A binder for this site on a clostridial HPr family phosphocarrier protein faced two kinds of chemistry side by side. Helices displayed greasy leucine and methionine side chains, which favor close nonpolar packing, while the neighboring strand edge offered arginines and backbone groups, which favor polar partners. Nothing here was measured: every structure and effect is a computed prediction.

Target sequence: MVKREVIFRCPEDMQMKAVAMLIQKASSFRSNIWLQSGERRANGKSLLGVMSLGIQDQAELEVTAEGPDEDDALETVVAYLESSELS

Starting nanobody (VHH) sequence: QVQLQESGGGLVQAGGSLRLSCAASGSIDNIAAMGWYRQAPGKEREFVAGINRSGKIVYADSVKGRFTISRDNAKNTVYLQMNSLKPEDTAVYYCAVVVWEEDSKGGPTYEEYEYWGQGTQVTVSS

Modelled complex:
């Protein structure tokens, strides 16, 4: 099991598109993936679940991955959330 | 515990419309998102539309411009207005809600629980 804290970076008008892309990337891994915002944790492969977090630009998140490809899953999800690719 | 009551499915001709309803009851104070999934014969269940507590909405690309999700907060009810229906929309439609509940071990973390309706059949004839 691996974890990392990240700052979500996303232009305001792209938030729901970013969530949809996150689900697509997370679902490609065999590992379980969770996103935590404050005291609330959601399944990173559930679009409705991640929508429920209501994450916005600059949100502080913790990503957790657990499984056979957990290192690759964590790195991919973290890189996406840090959004050097979106800015 | 959340109970879901779905209604509005049925048989309709291509080009027609249907409106699905899903009323949530029980432990509904912590509902954070509501939405719809569907499963066609021989296919995996797919996301259709969702709306979260702040009113943000997501649609699947296959239904954008034809389907509209809405919510009545006073009734804790989510609706799916389905217009310009196609035979490809034929599926069992499931209502889903996400609820945050305290960790079963009494920690400070809230964990997600998803509750599902029993499904309602939508059949679109050509």

Numbering runs sequentially along each chain, not by an antibody scheme. At the start, the binder's framework and all three complementarity-determining regions (CDRs) shared the helical patch around target Leu47, Leu48 and Met51, while CDR3 also paired with the backbone of target Glu39 and Arg41. All edits were to the binder, and each mutant was built on and compared with the baseline, the best design up to then.

## Mutant 1: edits across the binding face

Predicted binding after p.Gly35Asn + p.Asn52Thr + p.Thr109Asn + p.Glu111Ser deteriorated sharply. No reliable complex emerged, so the new contacts were unknown. In the baseline, Gly35 (CDR1) lay beside target Leu48, Asn52 (CDR2) hydrogen-bonded to the backbone of target Met51, and CDR3's Thr109 and Glu111 met the strand edge. Crowding or a lost hydrogen bond was plausible, but no edit could be singled out.

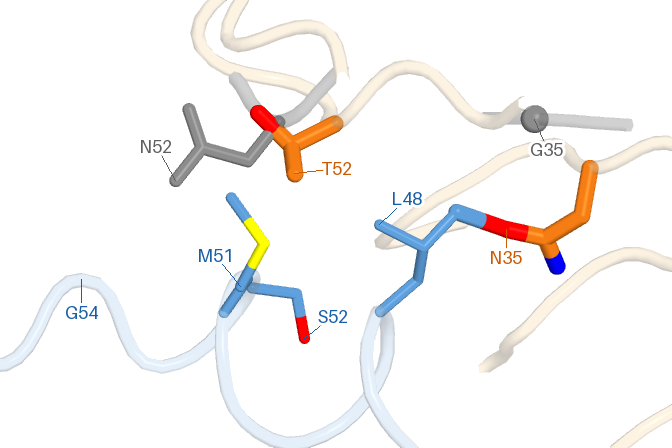
Edits p.Asn52Thr + p.Gly35Asn near target Leu48, Met51 and Ser52, with old side chains gray, new ones orange and target residues blue. The close-ups each come from a single predicted structure, whose polar contacts are dashed; the text follows the consensus of the predictions, so the two can differ.

## Mutant 2: an acid in CDR3

With p.Trp100Asp, the complex was predicted to form about as readily as before. Trp100 had rested against target Arg40 and Ser52. Aspartate lost the serine contact but made a salt bridge to the arginine, and binder Glu111 gained packing on target Arg41. Charge pairing may have offset the lost surface. The baseline stayed.

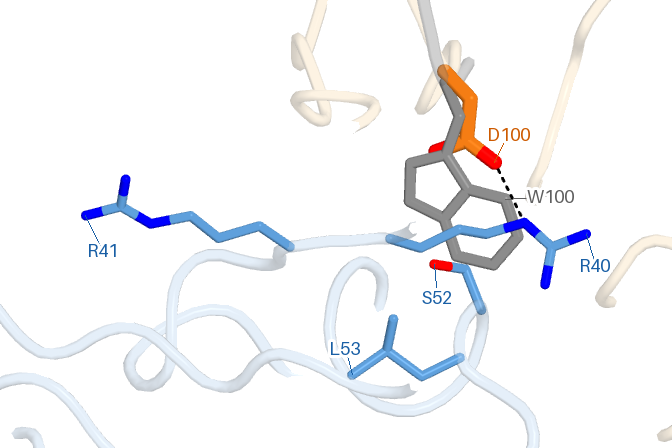
Edit p.Trp100Asp beside target Arg40 and Ser52.

## Mutant 3: a larger ring

In the model, p.Tyr110Trp left the binder holding the target about as tightly, and was not kept. Both CDR3 residues lay against target Arg40 and made backbone hydrogen bonds with target Glu39 and Arg41. Such bonds need no particular side chain, which probably explained the indifference.

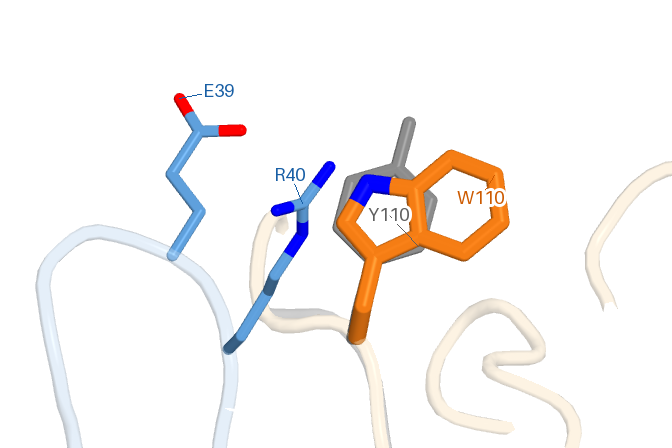
Edit p.Tyr110Trp beside target Glu39 and Arg40.

## Mutant 4: both CDR3 positions together

p.Trp100Gly + p.Tyr110Trp: no clear change in predicted binding, and no new baseline. Gly100 only grazed target Arg40, while Trp110 kept the backbone pairing and added packing on target Glu39. New hydrogen bonds, from binder Tyr37 to the backbone of target Leu48 and from binder Lys56 to target Gln15, may have compensated for the missing ring.

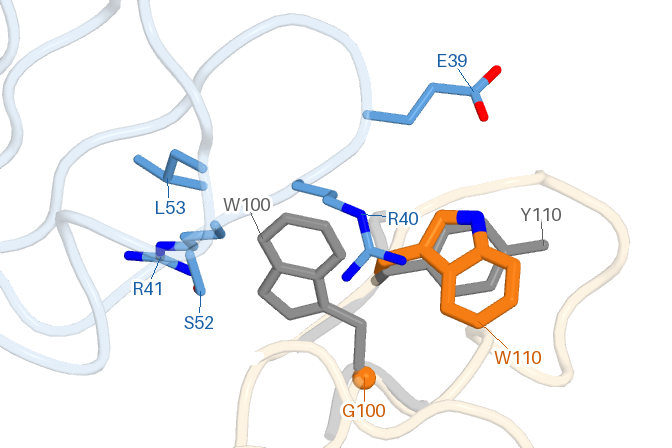
Edits p.Tyr110Trp + p.Trp100Gly near target Glu39, Arg40 and Ser52.

## Mutant 5: a shorter acid

The p.Glu112Asp variant was predicted to bind about as well as the baseline, which stayed. This CDR3 residue no longer reached target Gly49, but still touched target Ala42 and paired with the backbone of target Arg41. Again the main chain seemed to matter more than side-chain length.

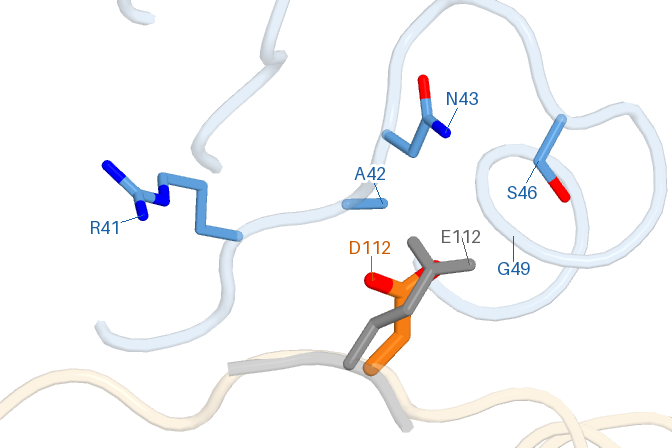
Edit p.Glu112Asp near target Arg41, Ala42 and Gly49.

## Mutant 6: trimming CDR2

The p.Ile51Val + p.Lys56Gly variant was expected to bind more tightly, and became the baseline. Position 51 remained marginal, with valine brushing target Leu48 and Met51. Lys56 had leaned on target Met16, whereas glycine merely skimmed target Met51. Removing a charge from a greasy patch, or relaxing the loop, might have helped, but the contacts showed no clear gain and neither edit was tested alone.

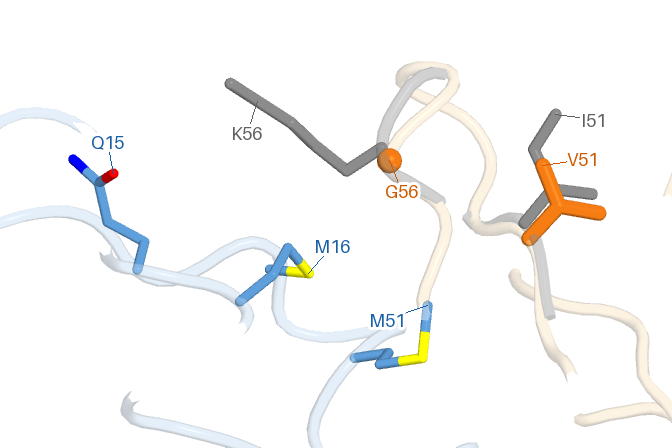
Edits p.Lys56Gly + p.Ile51Val near target Met16 and Met51.

## Mutant 7: a methyl group and a ring

Modelled binding after p.Gly35Ala + p.Tyr110Trp deteriorated, and the pair was dropped. Ala35 pressed on target Leu48, which glycine had hardly touched, while Trp110 reproduced tyrosine's contacts. Because p.Tyr110Trp had been neutral on the earlier baseline, alanine was the likelier cause. An added contact need not help: the leucine may have needed that space.

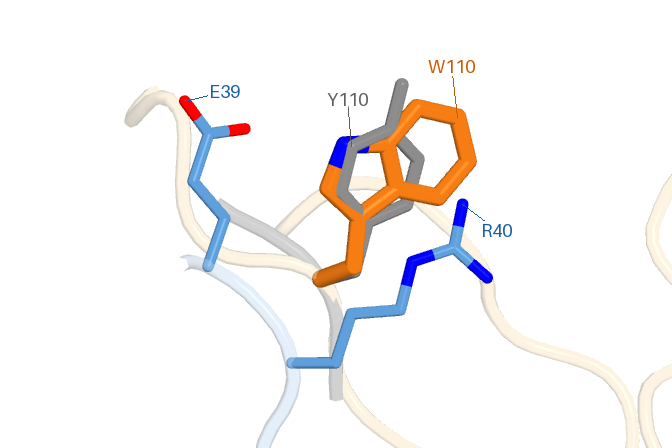
Edit p.Tyr110Trp beside target Glu39 and Arg40.

## Mutant 8: bulk and prolines

With p.Gly35Trp + p.Asn52Pro + p.Val58Ala + p.Thr109Pro, the complex was predicted to form far less readily. No trustworthy pose remained. Tryptophan could have crowded target Leu48, and alanine offered less than CDR2's Val58 to target Met16 and Met51. Proline, lacking an amide hydrogen, might have disrupted the bonds from Asn52 to target Met51 and from Thr109 to target Glu39. These effects were inseparable, and all four edits were discarded.

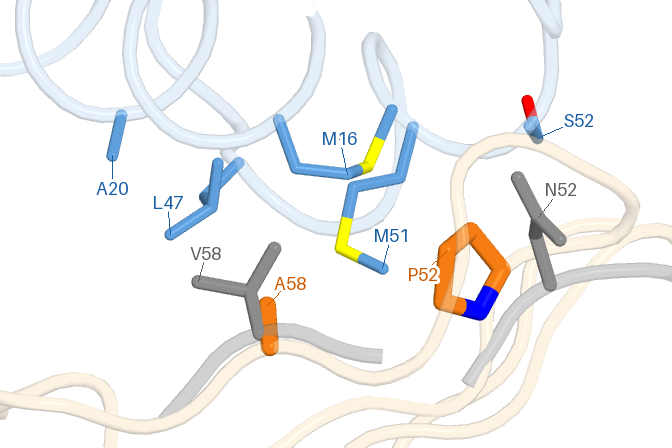
Edits p.Val58Ala + p.Asn52Pro laid onto the baseline pose, near target Met16, Leu47 and Met51.

## Mutant 9: two leucines

By prediction, p.Val51Leu + p.Tyr110Leu left binding about as tight, so the baseline held. Leu51 made only glancing contact with target Met51. Leu110 preserved the backbone pairing and the packing on target Arg40, suggesting that an aromatic ring was unnecessary there.

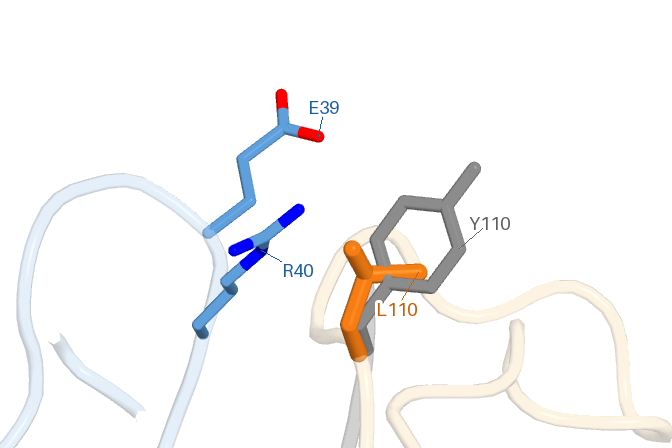
Edit p.Tyr110Leu beside target Glu39 and Arg40.

## Mutant 10: along CDR3

p.Val97Ala + p.Tyr110Phe + p.Glu111Asp + p.Glu114His: essentially unchanged predicted binding, and nothing carried forward. Ala97 lost a faint contact with target Leu48, Phe110 kept its backbone bond to target Arg41 but not Glu39, and His114 gave up the hydrogen bond to target Ser46. Asp111 retained glutamate's salt bridge to target Arg41, and binder Val58 gained packing on target Leu47. The losses were apparently minor or offset.

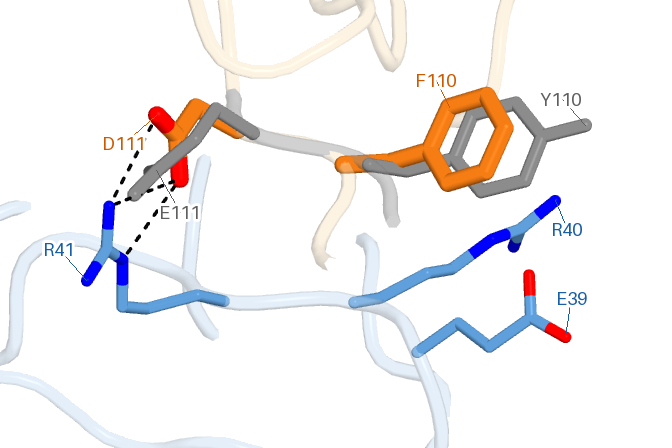
Edits p.Tyr110Phe + p.Glu111Asp near target Glu39, Arg40 and Arg41.

## Mutant 11: a smaller ring

The p.Trp100Phe variant was predicted to bind more avidly than the baseline, and replaced it. Phenylalanine kept tryptophan's packing on target Arg40, Ala42, Ser52 and Leu53, losing that on Arg41, and binder Glu112 gained a hydrogen bond to target Ser46. The compact ring perhaps fitted better between strand and helix. Since aspartate and glycine had matched tryptophan earlier, fit seemed more important than bulk.

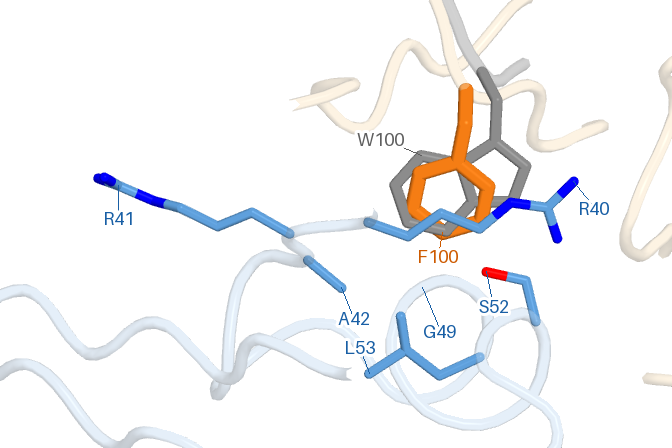
Edit p.Trp100Phe among target Arg40, Ala42, Ser52 and Leu53.

## Mutant 12: an arginine in CDR2

The p.Gly50Arg variant was expected to bind far more weakly, and was rejected. Gly50 had sat just within reach of target Leu48 and Met51; with arginine, no dependable complex was found. A long, charged side chain probably had neither room nor a partner against this nonpolar surface.

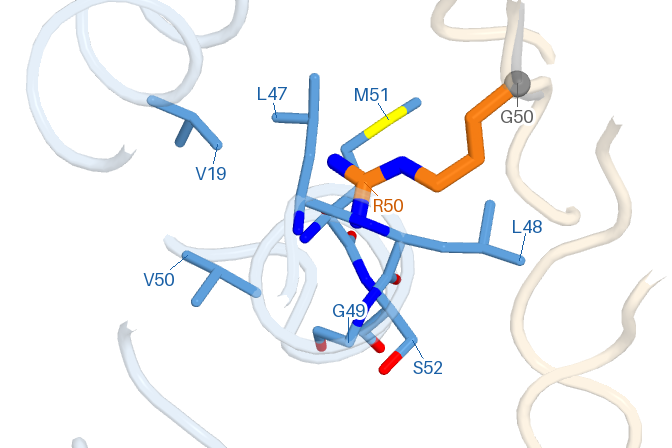
Edit p.Gly50Arg laid onto the baseline pose, near target Leu47, Leu48 and Met51.

## Mutant 13: mostly peripheral CDR3 positions

Computed binding after p.Asp103Ser + p.Pro108Asn + p.Tyr110Leu + p.Tyr113Lys improved, making this the baseline. Positions 103 and 113 had no persistent target contact before or after, and position 108 still only brushed target Glu39. Leu110 kept the backbone pairing and packing on target Arg40, but not tyrosine's packing on Glu39. The contacts did not explain the gain, and no single edit could be credited.

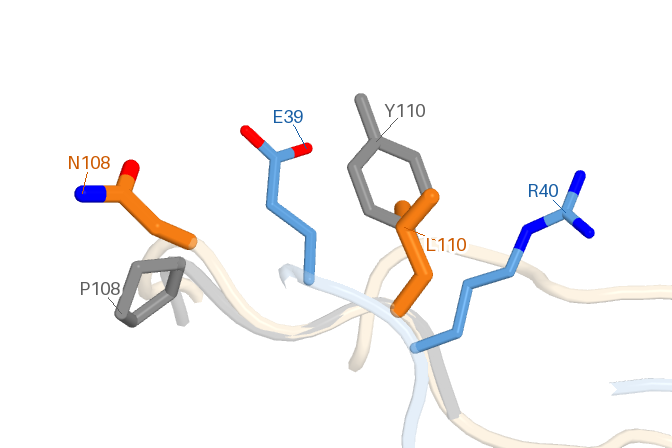
Edits p.Tyr110Leu + p.Pro108Asn near target Glu39 and Arg40.

## Mutant 14: two polar residues

With p.Gly56Asp + p.Phe100Gln, the complex was predicted to form much less readily, and the baseline stood. Asp56 placed a charge against nonpolar target Met16. Gln100 still touched target Arg40 but lost Ala42, Ser52 and Leu53. Either could have hurt, though the earlier tolerance of aspartate and glycine at position 100 cautioned against blaming glutamine alone.

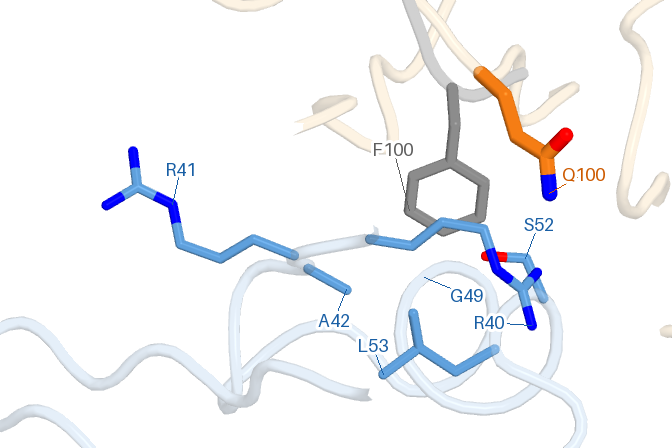
Edit p.Phe100Gln near target Arg40, Ala42, Ser52 and Leu53.

## Mutant 15: replacing a hydroxyl

In the model, p.Thr109Ile left the binder attached about as tightly, and was not adopted. Isoleucine kept threonine's packing on target Arg41 and added target Glu39. Extra nonpolar surface presumably earned little between these charged residues.

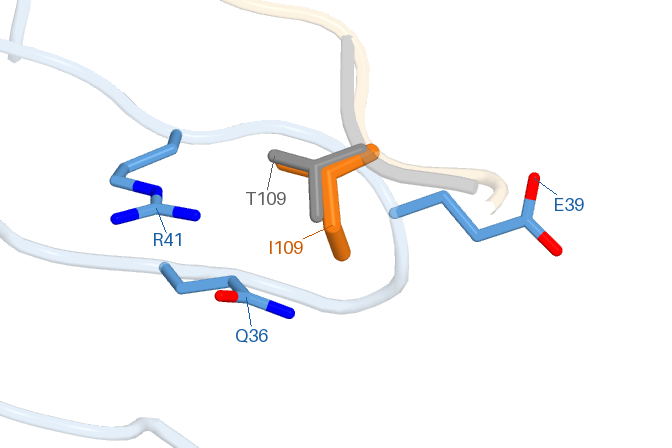
Edit p.Thr109Ile beside target Glu39 and Arg41.

## Mutant 16: CDR2 and CDR3 together

p.Asn52Glu + p.Val58Lys + p.Leu110Ile + p.Glu112Trp: a far worse binder by prediction, and not kept. No credible pose was obtained. The CDR2 edits introduced charges where Asn52 and Val58 had met target Met51. In CDR3, both edited positions had paired with the strand, and Glu112 had also hydrogen-bonded to target Ser46 and the backbone of target Asn43. Burying charge or losing those bonds could have been responsible.

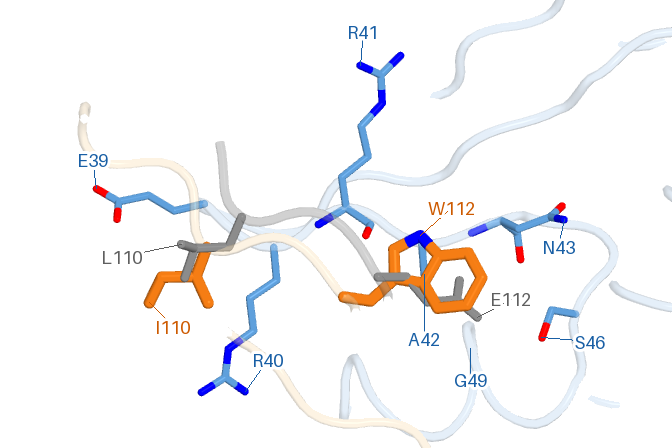
Edits p.Glu112Trp + p.Leu110Ile near target Arg40, Arg41, Asn43 and Ser46.

## Mutant 17: neighbors in CDR2

The p.Ile57Glu + p.Val58Leu variant was predicted to bind about as well as the baseline, which was retained. Glu57, like isoleucine, scarcely met target Met16 and Met51, which probably spared it a penalty for its charge. Leu58 kept valine's packing on both methionines and reached target Ala20, without evident benefit.

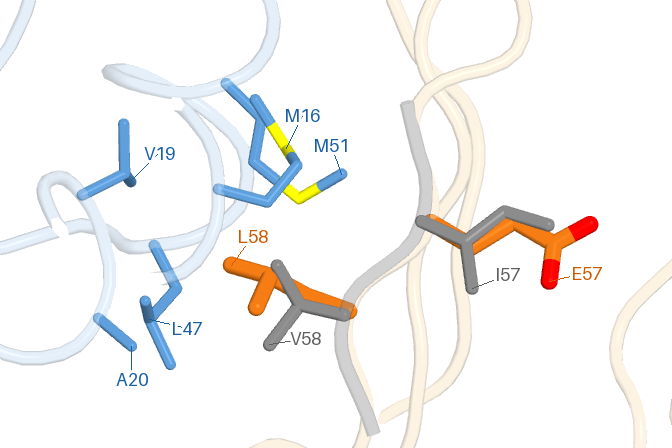
Edits p.Val58Leu + p.Ile57Glu near target Met16, Ala20 and Met51.

## What the predictions favor

The best design was mutant 13, carrying p.Ile51Val + p.Lys56Gly + p.Trp100Phe + p.Asp103Ser + p.Pro108Asn + p.Tyr110Leu + p.Tyr113Lys. Its interface was confidently modelled, and its predicted binding was far better than the starting design's.

Final sequence: QVQLQESGGGLVQAGGSLRLSCAASGSIDNIAAMGWYRQAPGKEREFVAGVNRSGGIVYADSVKGRFTISRDNAKNTVYLQMNSLKPEDTAVYYCAVVVFEESSKGGNTLEEKEYWGQGTQVTVSS

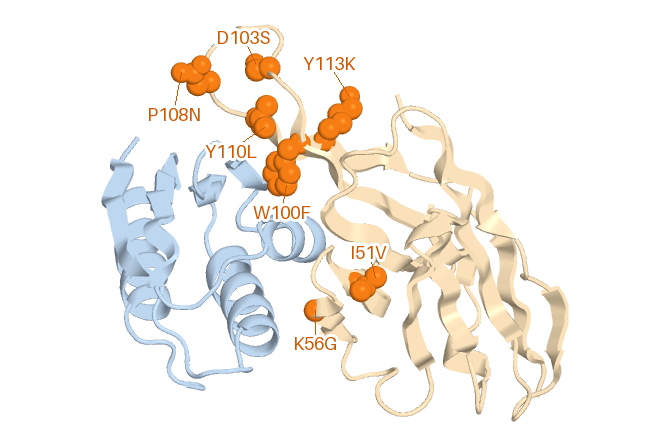
The final complex, with the target pale blue, the binder pale orange and side chains that differ from the start as orange spheres.

Over the target's helical patch, the predictions favored a close, uncharged surface. Binder Ala33, Tyr37 and Val98 covered target Leu48, binder Phe47 met target Leu47, and valine or leucine at position 58 suited target Met16 and Met51. Every mutant that replaced binder Gly35, Gly50 or Asn52 fared worse, arguing for keeping the glycines and the asparagine's hydrogen bond, although only Gly50 was edited alone.

Along the target's strand, they favored CDR3 backbone pairing through positions 110 and 112, with phenylalanine at 100 spanning strand and helix. Position 110 accepted leucine or aromatic rings, and acids at 111 and 112 suited target Arg41 and Ser46. The designs to avoid were those crowding target Leu48 or pressing a charge against the target's methionines.